# Tuning a nanobody against PTS lactose/cellobiose transporter subunit IIA

The target, from the Terrabacteria group: MVDLQIENIMQIIANAGNAKSEGMEALQYAKKGEFTSAHEHLESANNSLTQAHNAQTKLLSEEASGTKFEVNLITIHSQDHLMNAITFIDLVTEIISILEEKKS

The starting nanobody: QVQLVESGGGLVQPGGSLRLSCAASGFNFKLYPMYWVRQPPGKGLEWVSGISLLKGTTIYADSVEGRFTIIRDNDKKMVYLQMTSLKTEDTAVYYCAKGRGPLRFGYLDYEGQGTQVTVSS

Backbone model:
Amino acid sequence: MVDLQIENIMQIIANAGNAKSEGMEALQYAKKGEFTSAHEHLESANNSLTQAHNAQTKLLSEEASGTKFEVNLITIHSQDHLMNAITFIDLVTEIISILEEKKS
Amino acid sequence: QVQLVESGGGLVQPGGSLRLSCAASGFNFKLYPMYWVRQPPGKGLEWVSGISLLKGTTIYADSVEGRFTIIRDNDKKMVYLQMTSLKTEDTAVYYCAKGRGPLRFGYLDYEGQGTQVTVSS
């Protein structure tokens, strides 16, 4: 139980971080007008978010089934990373869309 | 203005096939996940299938997996739902929807007007 919680928490943190990093790369390419590269990084960011969400869903499913998880700082921290990354990528997508529309 | 226009619905017998189409405009189509949802008679909306941005990873509701295929064409800004082995339970109004965020975990921004699929003997 502890190993499953820690494993999924680390997956959330790592994938949320990677998603933000890939989102920033996507923005840098979009600012240069290199939209093919921007799209590739945006796709990678979304794949990382999906992996983070999958880990979150495993924890939620186990809690709904009756498993009691310890609430601690690392668990709370993982939620901060995930929520932050979701909002960041939503905004990155809109900014890239705007930049692409203005270039065309 | 985001517009999603579904077509291809109709009356079909059980076991039959049908292909739904969705023409999208008014947004950067390739950067957003797209979905098919349906509303059976007298019931709420239910998820059918989704496809992620760009070249697209796909997901399916358990009830349609193996029978339905979602496809996107980013150049034509089209989403399709290829339906086979149709059952009476598949009778519904089918809606194309634009999402936001990662596949399955984001939310739906816009829906089309819907197209009726009726599976009946």

The site lies on the target's helices, mixing acidic residues (E40, E43, E94, E100) with histidines, polar groups and hydrophobic side chains. Both chains are numbered sequentially, without an antibody scheme, and all substitutions are in the binder. Every structure and binding outcome here comes from computation; none is measured.

## 1. K30→R and L31→V

Binder K30 forms a salt bridge with target E100, L31 rests against target S97, and both touch target H39. Does this candidate outperform the starting design?

Prediction: No, it falls far short. No reliable pose emerges. Valine may be too short or arginine too bulky, but their effects cannot be separated.

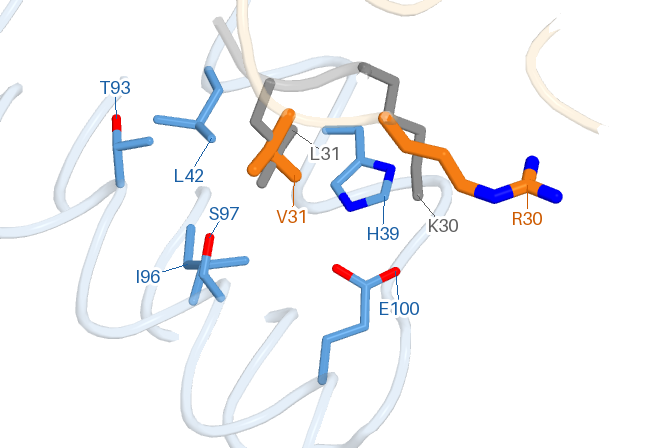
K30→R and L31→V near target H39, S97 and E100, with old side chains gray, new ones orange and target residues blue. Here and below, any dashes link polar atoms that lie close in one sampled model; the description keeps to bonds found in a majority of the models.

## 2. L54→S and G56→N

Binder L54 lies against target H39 and E43, while G56 grazes the latter. Do these substitutions damage the interface?

Prediction: Yes, binding likely suffers badly. The binder cannot be placed with confidence, perhaps because serine covers less surface than leucine.

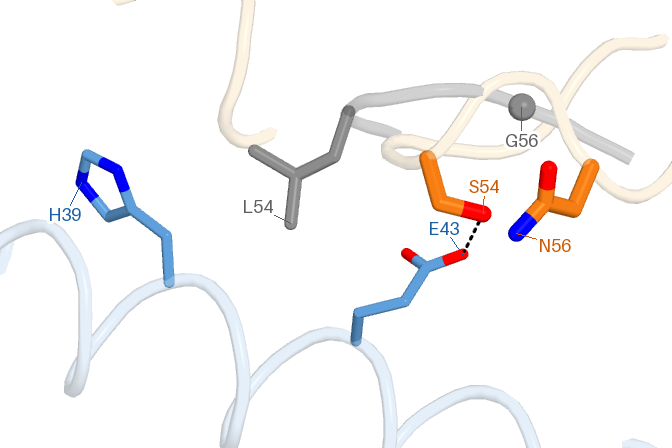
L54→S and G56→N beside target H39 and E43.

## 3. G101→V

Binder G101 only brushes target N46. With valine here, does the binder hold on as well as before?

Prediction: Yes, about as well. V101 meets target N46 and I89 without evident benefit, so the starting design stays.

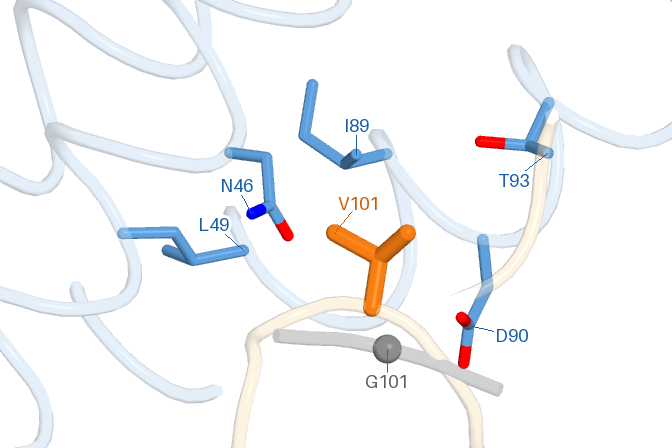
G101→V near target N46, L49 and I89.

## 4. K30→E and L31→N

Binder K30 pairs with target E100, and L31 contacts target H39 and S97. Does this candidate beat the starting design?

Prediction: No, it does far worse. There is no convincing pose. Glutamate may repel target E100, and asparagine may undo hydrophobic packing.

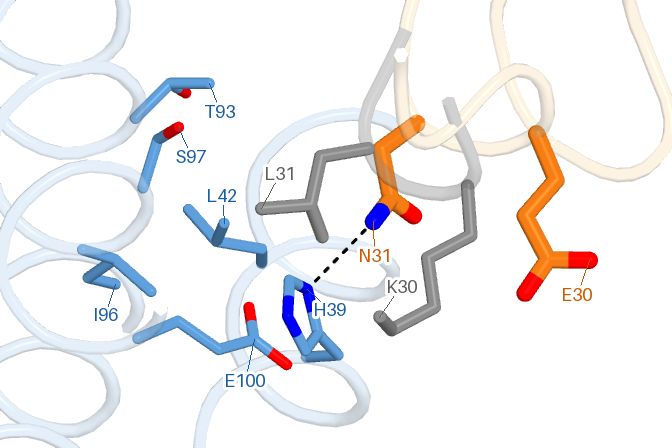
K30→E and L31→N near target H39, S97 and E100.

## 5. R104→L and F105→L

Binder R104 skims target N54, and F105 leans on target H53. Do two leucines harm the interface?

Prediction: Yes, binding likely suffers. The pose becomes uncertain, possibly through loss of the aromatic contact or the positive charge.

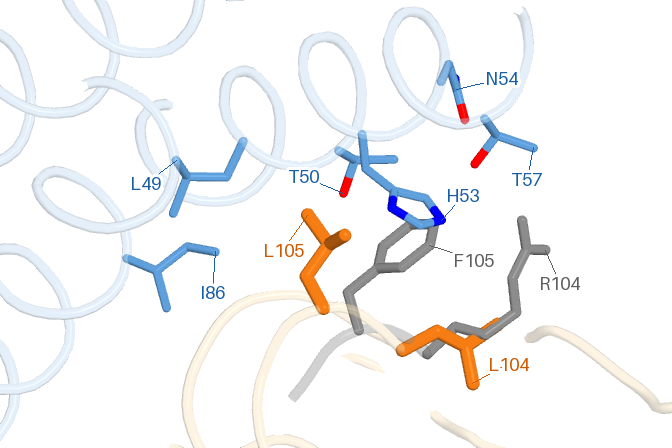
R104→L and F105→L near target H53, N54 and I86.

## 6. R100→N and G101→R

Binder R100 makes a salt bridge with target E94, while G101 hardly reaches target N46. Does this candidate hold on as well as before?

Prediction: No, it holds on less well. No dependable pose appears. Arginine moved one position along preserves the charge but may not fit.

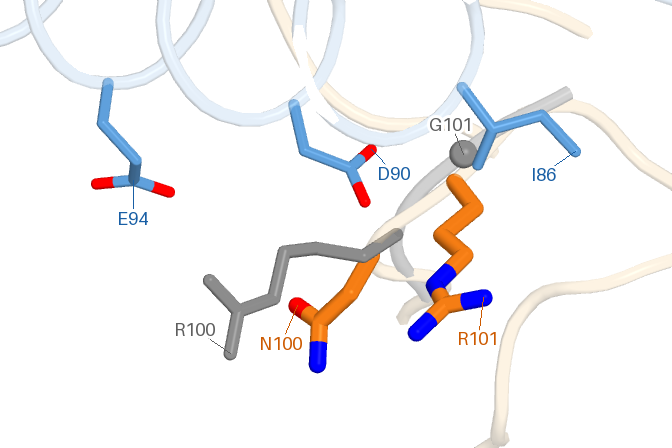
R100→N and G101→R near target I86, D90 and E94.

## 7. S52→T and G56→R

Binder S52 has no lasting target contact, and G56 just grazes target E43. Does this candidate outperform the starting design?

Prediction: Yes, it does, and becomes the best design so far. T52 hydrogen-bonds to target E43 and touches target N46. R56 forms a salt bridge with target E40, plus packing and a backbone hydrogen bond with target E43.

The pose shifts, bringing binder P33 against target N46 and breaking binder R100's bridge to target E94. Both new residues plausibly suit this acidic patch, though neither alone can be credited.

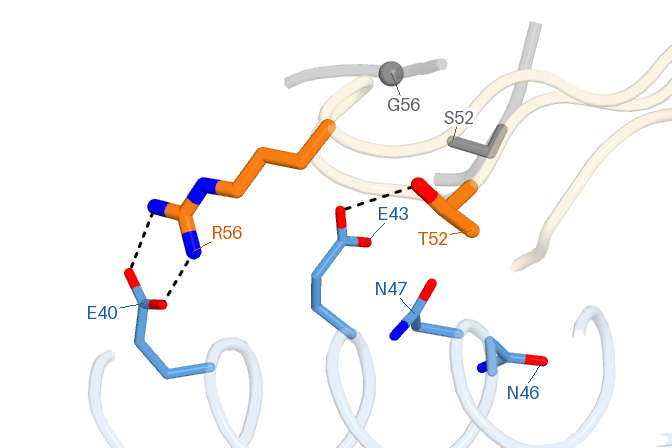
S52→T and G56→R beside target E40, E43 and N46.

## 8. T52→V

Binder T52 hydrogen-bonds to target E43 and rests on target N46. Does valine damage the interface?

Prediction: Yes, binding likely suffers severely. No trustworthy pose remains. Valine has nearly threonine's shape but lacks its hydroxyl, suggesting that the hydrogen bond matters.

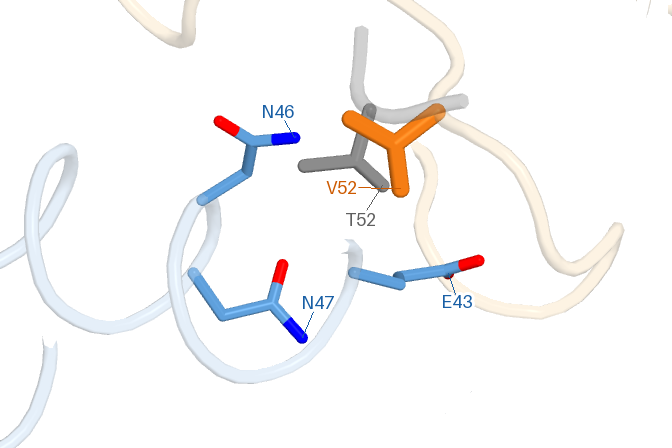
T52→V beside target E43, N46 and N47.

## 9. R56→S and Y107→W

Binder R56 engages target E40 and E43, while Y107 has no consistent contact. Does this candidate keep its grip?

Prediction: No, it holds on far less well. Its placement is unresolved. The lost salt bridge is a likely cause, although tryptophan could contribute.

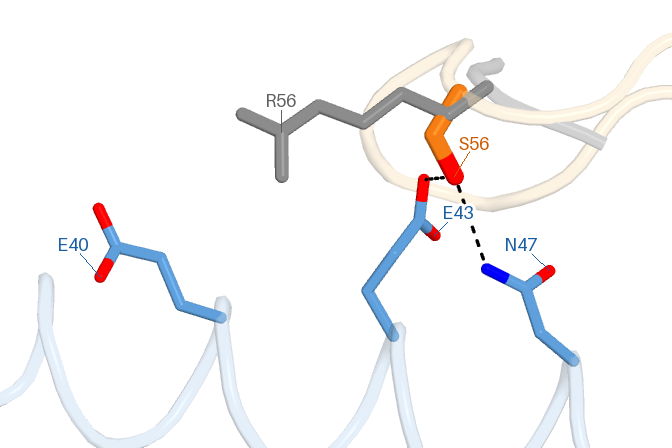
R56→S near target E40, E43 and N47.

## 10. L31→I

Binder L31 now sits against target H39, I96 and S97. Does this candidate outperform the best design so far?

Prediction: Yes, and the substitution is kept. I31 contacts target H39, T93 and S97, and binder L53 also reaches target H39. Branching closer to the backbone may fit this surface better while preserving hydrophobicity.

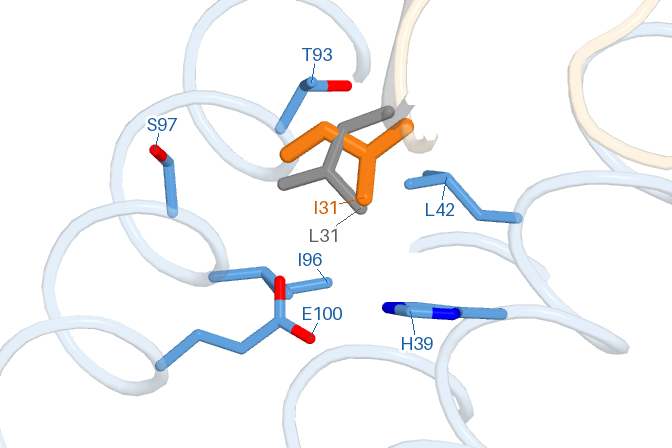
L31→I among target H39, T93, I96 and S97.

## 11. N28→D

Binder N28 hydrogen-bonds to target E100. Does aspartate harm the interface?

Prediction: Yes, binding likely suffers greatly. D28 puts a negative charge beside target E100. Repulsion and the loss of a hydrogen-bond donor probably outweigh a new contact between binder F105 and target Q56.

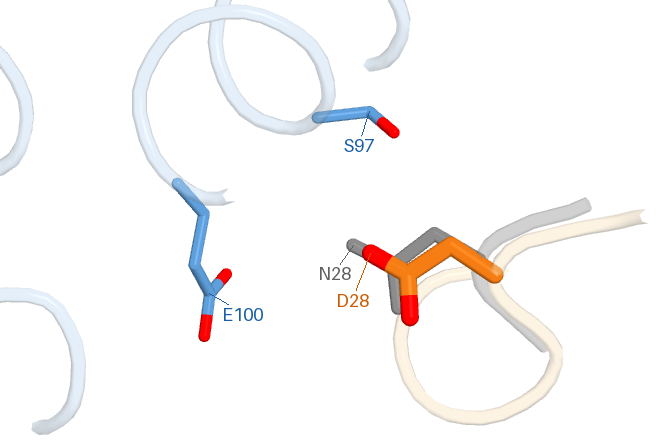
N28→D beside target S97 and E100.

## 12. L54→H

Binder L54 lies across target E40 and E43, with a backbone hydrogen bond to the latter. Does histidine hold on as well?

Prediction: No, far less well. The binder finds no reliable pose, perhaps because the rigid ring fits poorly.

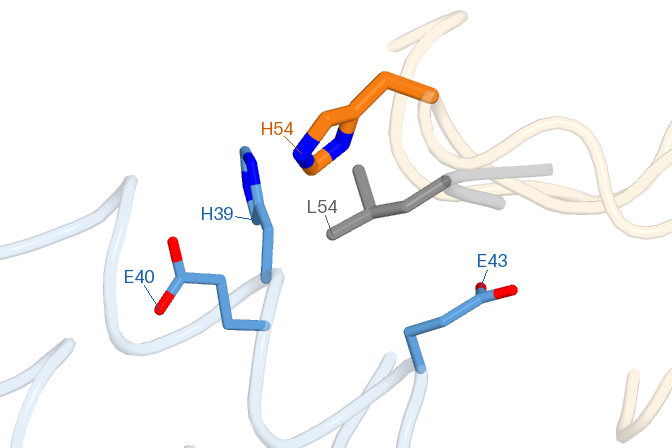
L54→H near target H39, E40 and E43.

## 13. L54→V and R56→G

Binder L54 and R56 both contact target E40 and E43. Does this candidate beat the best design so far?

Prediction: No, it underperforms by a wide margin. The pose is uncertain. Shortening both side chains probably sacrifices packing along with the salt bridge.

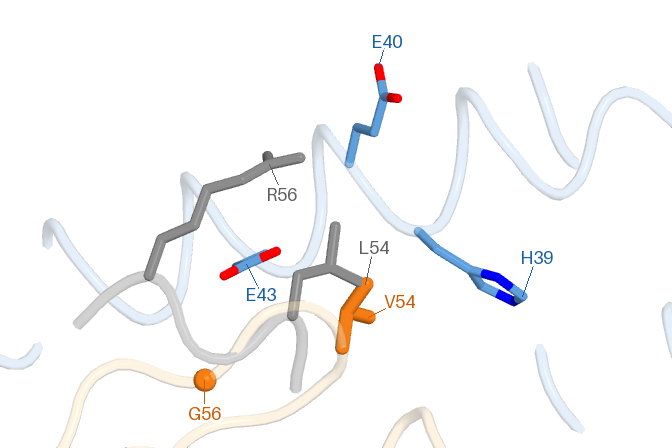
L54→V and R56→G near target H39, E40 and E43.

## 14. N28→L and T52→Y

Binder N28 and T52 hydrogen-bond to target E100 and E43, respectively. Do these substitutions damage the interface?

Prediction: Yes, binding likely suffers badly. No credible pose emerges. Leucine's side chain cannot hydrogen-bond and tyrosine may crowd the helix; either could be responsible.

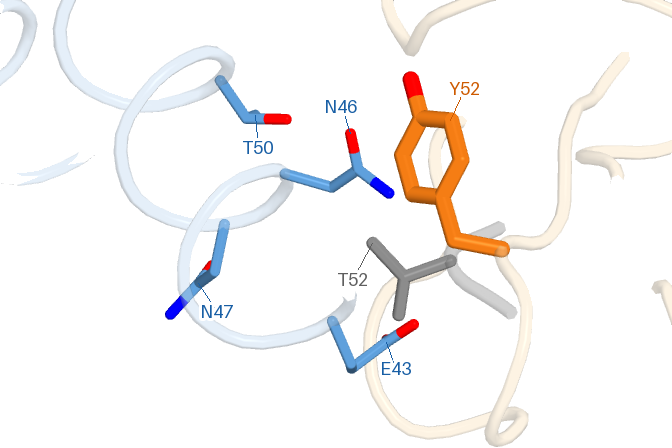
T52→Y near target E43, N46, N47 and T50.

## 15. P102→F

Binder P102 rests against target H53. With phenylalanine, does the binder hold on as well as before?

Prediction: Yes, and even better, so the substitution carries forward. F102 itself makes no persistent target contact. Binder K98 gains a salt bridge to target E94, binder L103 replaces R104 against target H53, and binder K30 leaves target H39. Removing proline may let the loop rearrange, an indirect effect that contacts alone cannot establish.

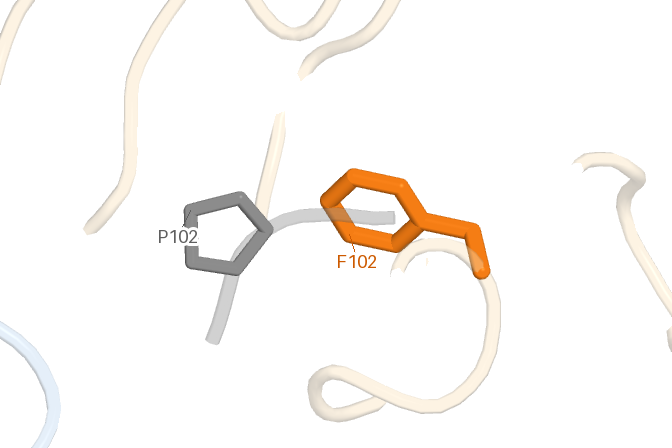
P102→F, with the old binder overlaid on the new pose and no target residue close enough to draw.

## 16. R56→G

Binder R56 pairs with target E40 and lies along target E43. Does this candidate outperform the best design so far?

Prediction: No, it does far worse. No dependable pose survives. This lone substitution suggests that arginine's charge and reach help anchor the binder.

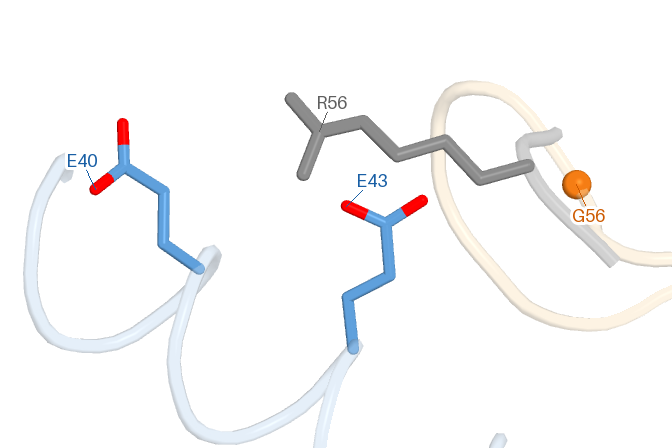
R56→G beside target E40 and E43.

## 17. L53→G

Binder L53 nestles among target H39, L42 and E43, with a backbone hydrogen bond to that glutamate. Does glycine harm the interface?

Prediction: Yes, binding likely suffers severely. The binder has no clear placement. Glycine removes the hydrophobic side chain and may also loosen the loop.

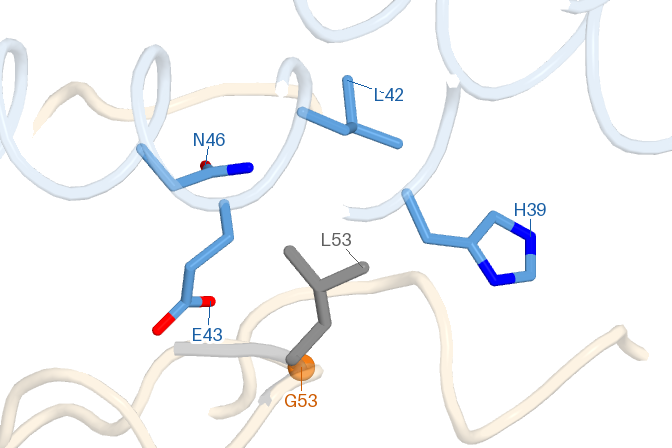
L53→G, overlaid on the earlier design's pose, near target H39, L42, E43 and N46.

## 18. L54→Q and K98→H

Binder L54 covers target E40 and E43, while K98 bridges to target E94. Does this candidate hold on as well as before?

Prediction: No, far less well. Q54 keeps its contacts with target E43 but not E40, and H98 has no stable partner. Binder I31 loses target I96, and binder L53 trades target H39 for N46. The missing salt bridge is a plausible cause, but glutamine may share the blame.

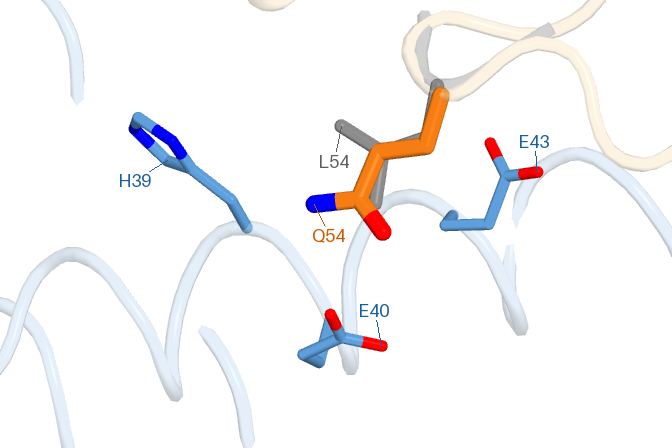
L54→Q near target H39, E40 and E43.

## 19. L54→N

Binder L54 rests on target E40 and E43. Does asparagine here outperform the best design so far?

Prediction: No, they perform alike, and leucine stays. N54 hydrogen-bonds to target E40 and retains its contacts with target E43. Among other shifts, binder Y32 gains a hydrogen bond to target S97, while binder K30 loses its bridge to target E100. Asparagine's roughly leucine-like shape may help the gains and losses balance.

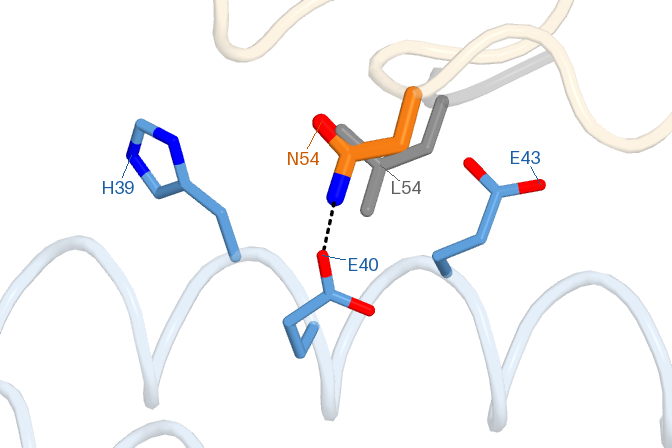
L54→N near target H39, E40 and E43.

## What this target wants

The best design overall carries L31→I, S52→T, G56→R and P102→F: QVQLVESGGGLVQPGGSLRLSCAASGFNFKIYPMYWVRQPPGKGLEWVSGITLLKRTTIYADSVEGRFTIIRDNDKKMVYLQMTSLKTEDTAVYYCAKGRGFLRFGYLDYEGQGTQVTVSS

It is predicted to bind far better than the start, with moderate confidence in the modelled interface.

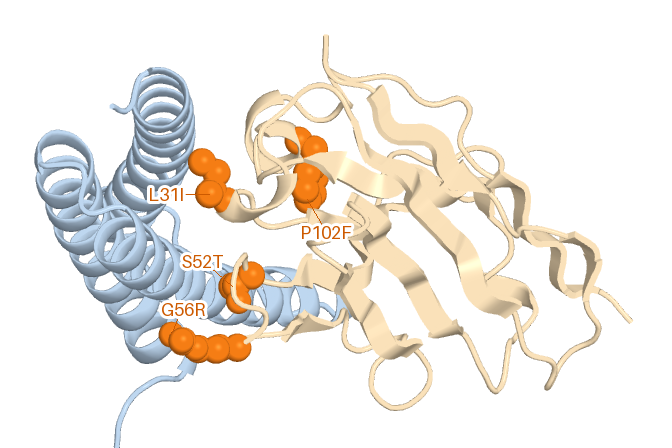
The final complex, with the target pale blue, the binder pale orange and side chains that differ from the start as orange spheres.

Around target E40 and E43, the predictions favor a small hydroxyl-bearing threonine at binder position 52, hydrophobic leucine at 53 and long, positive arginine at 56. Position 54 accepts leucine or asparagine, so shape may matter more there than hydrophobicity.

Elsewhere, they favor isoleucine at binder position 31 against target H39 and T93, and a neutral hydrogen-bond donor at 28 facing target E100. Phenylalanine at 102 seems to help indirectly, with binder K98 meeting target E94 and binder L103 meeting target H53.

The predictions argue against placing negative charge near target E100, removing the hydroxyl at binder position 52, trimming 53 or 56 to glycine, or putting histidine at 54.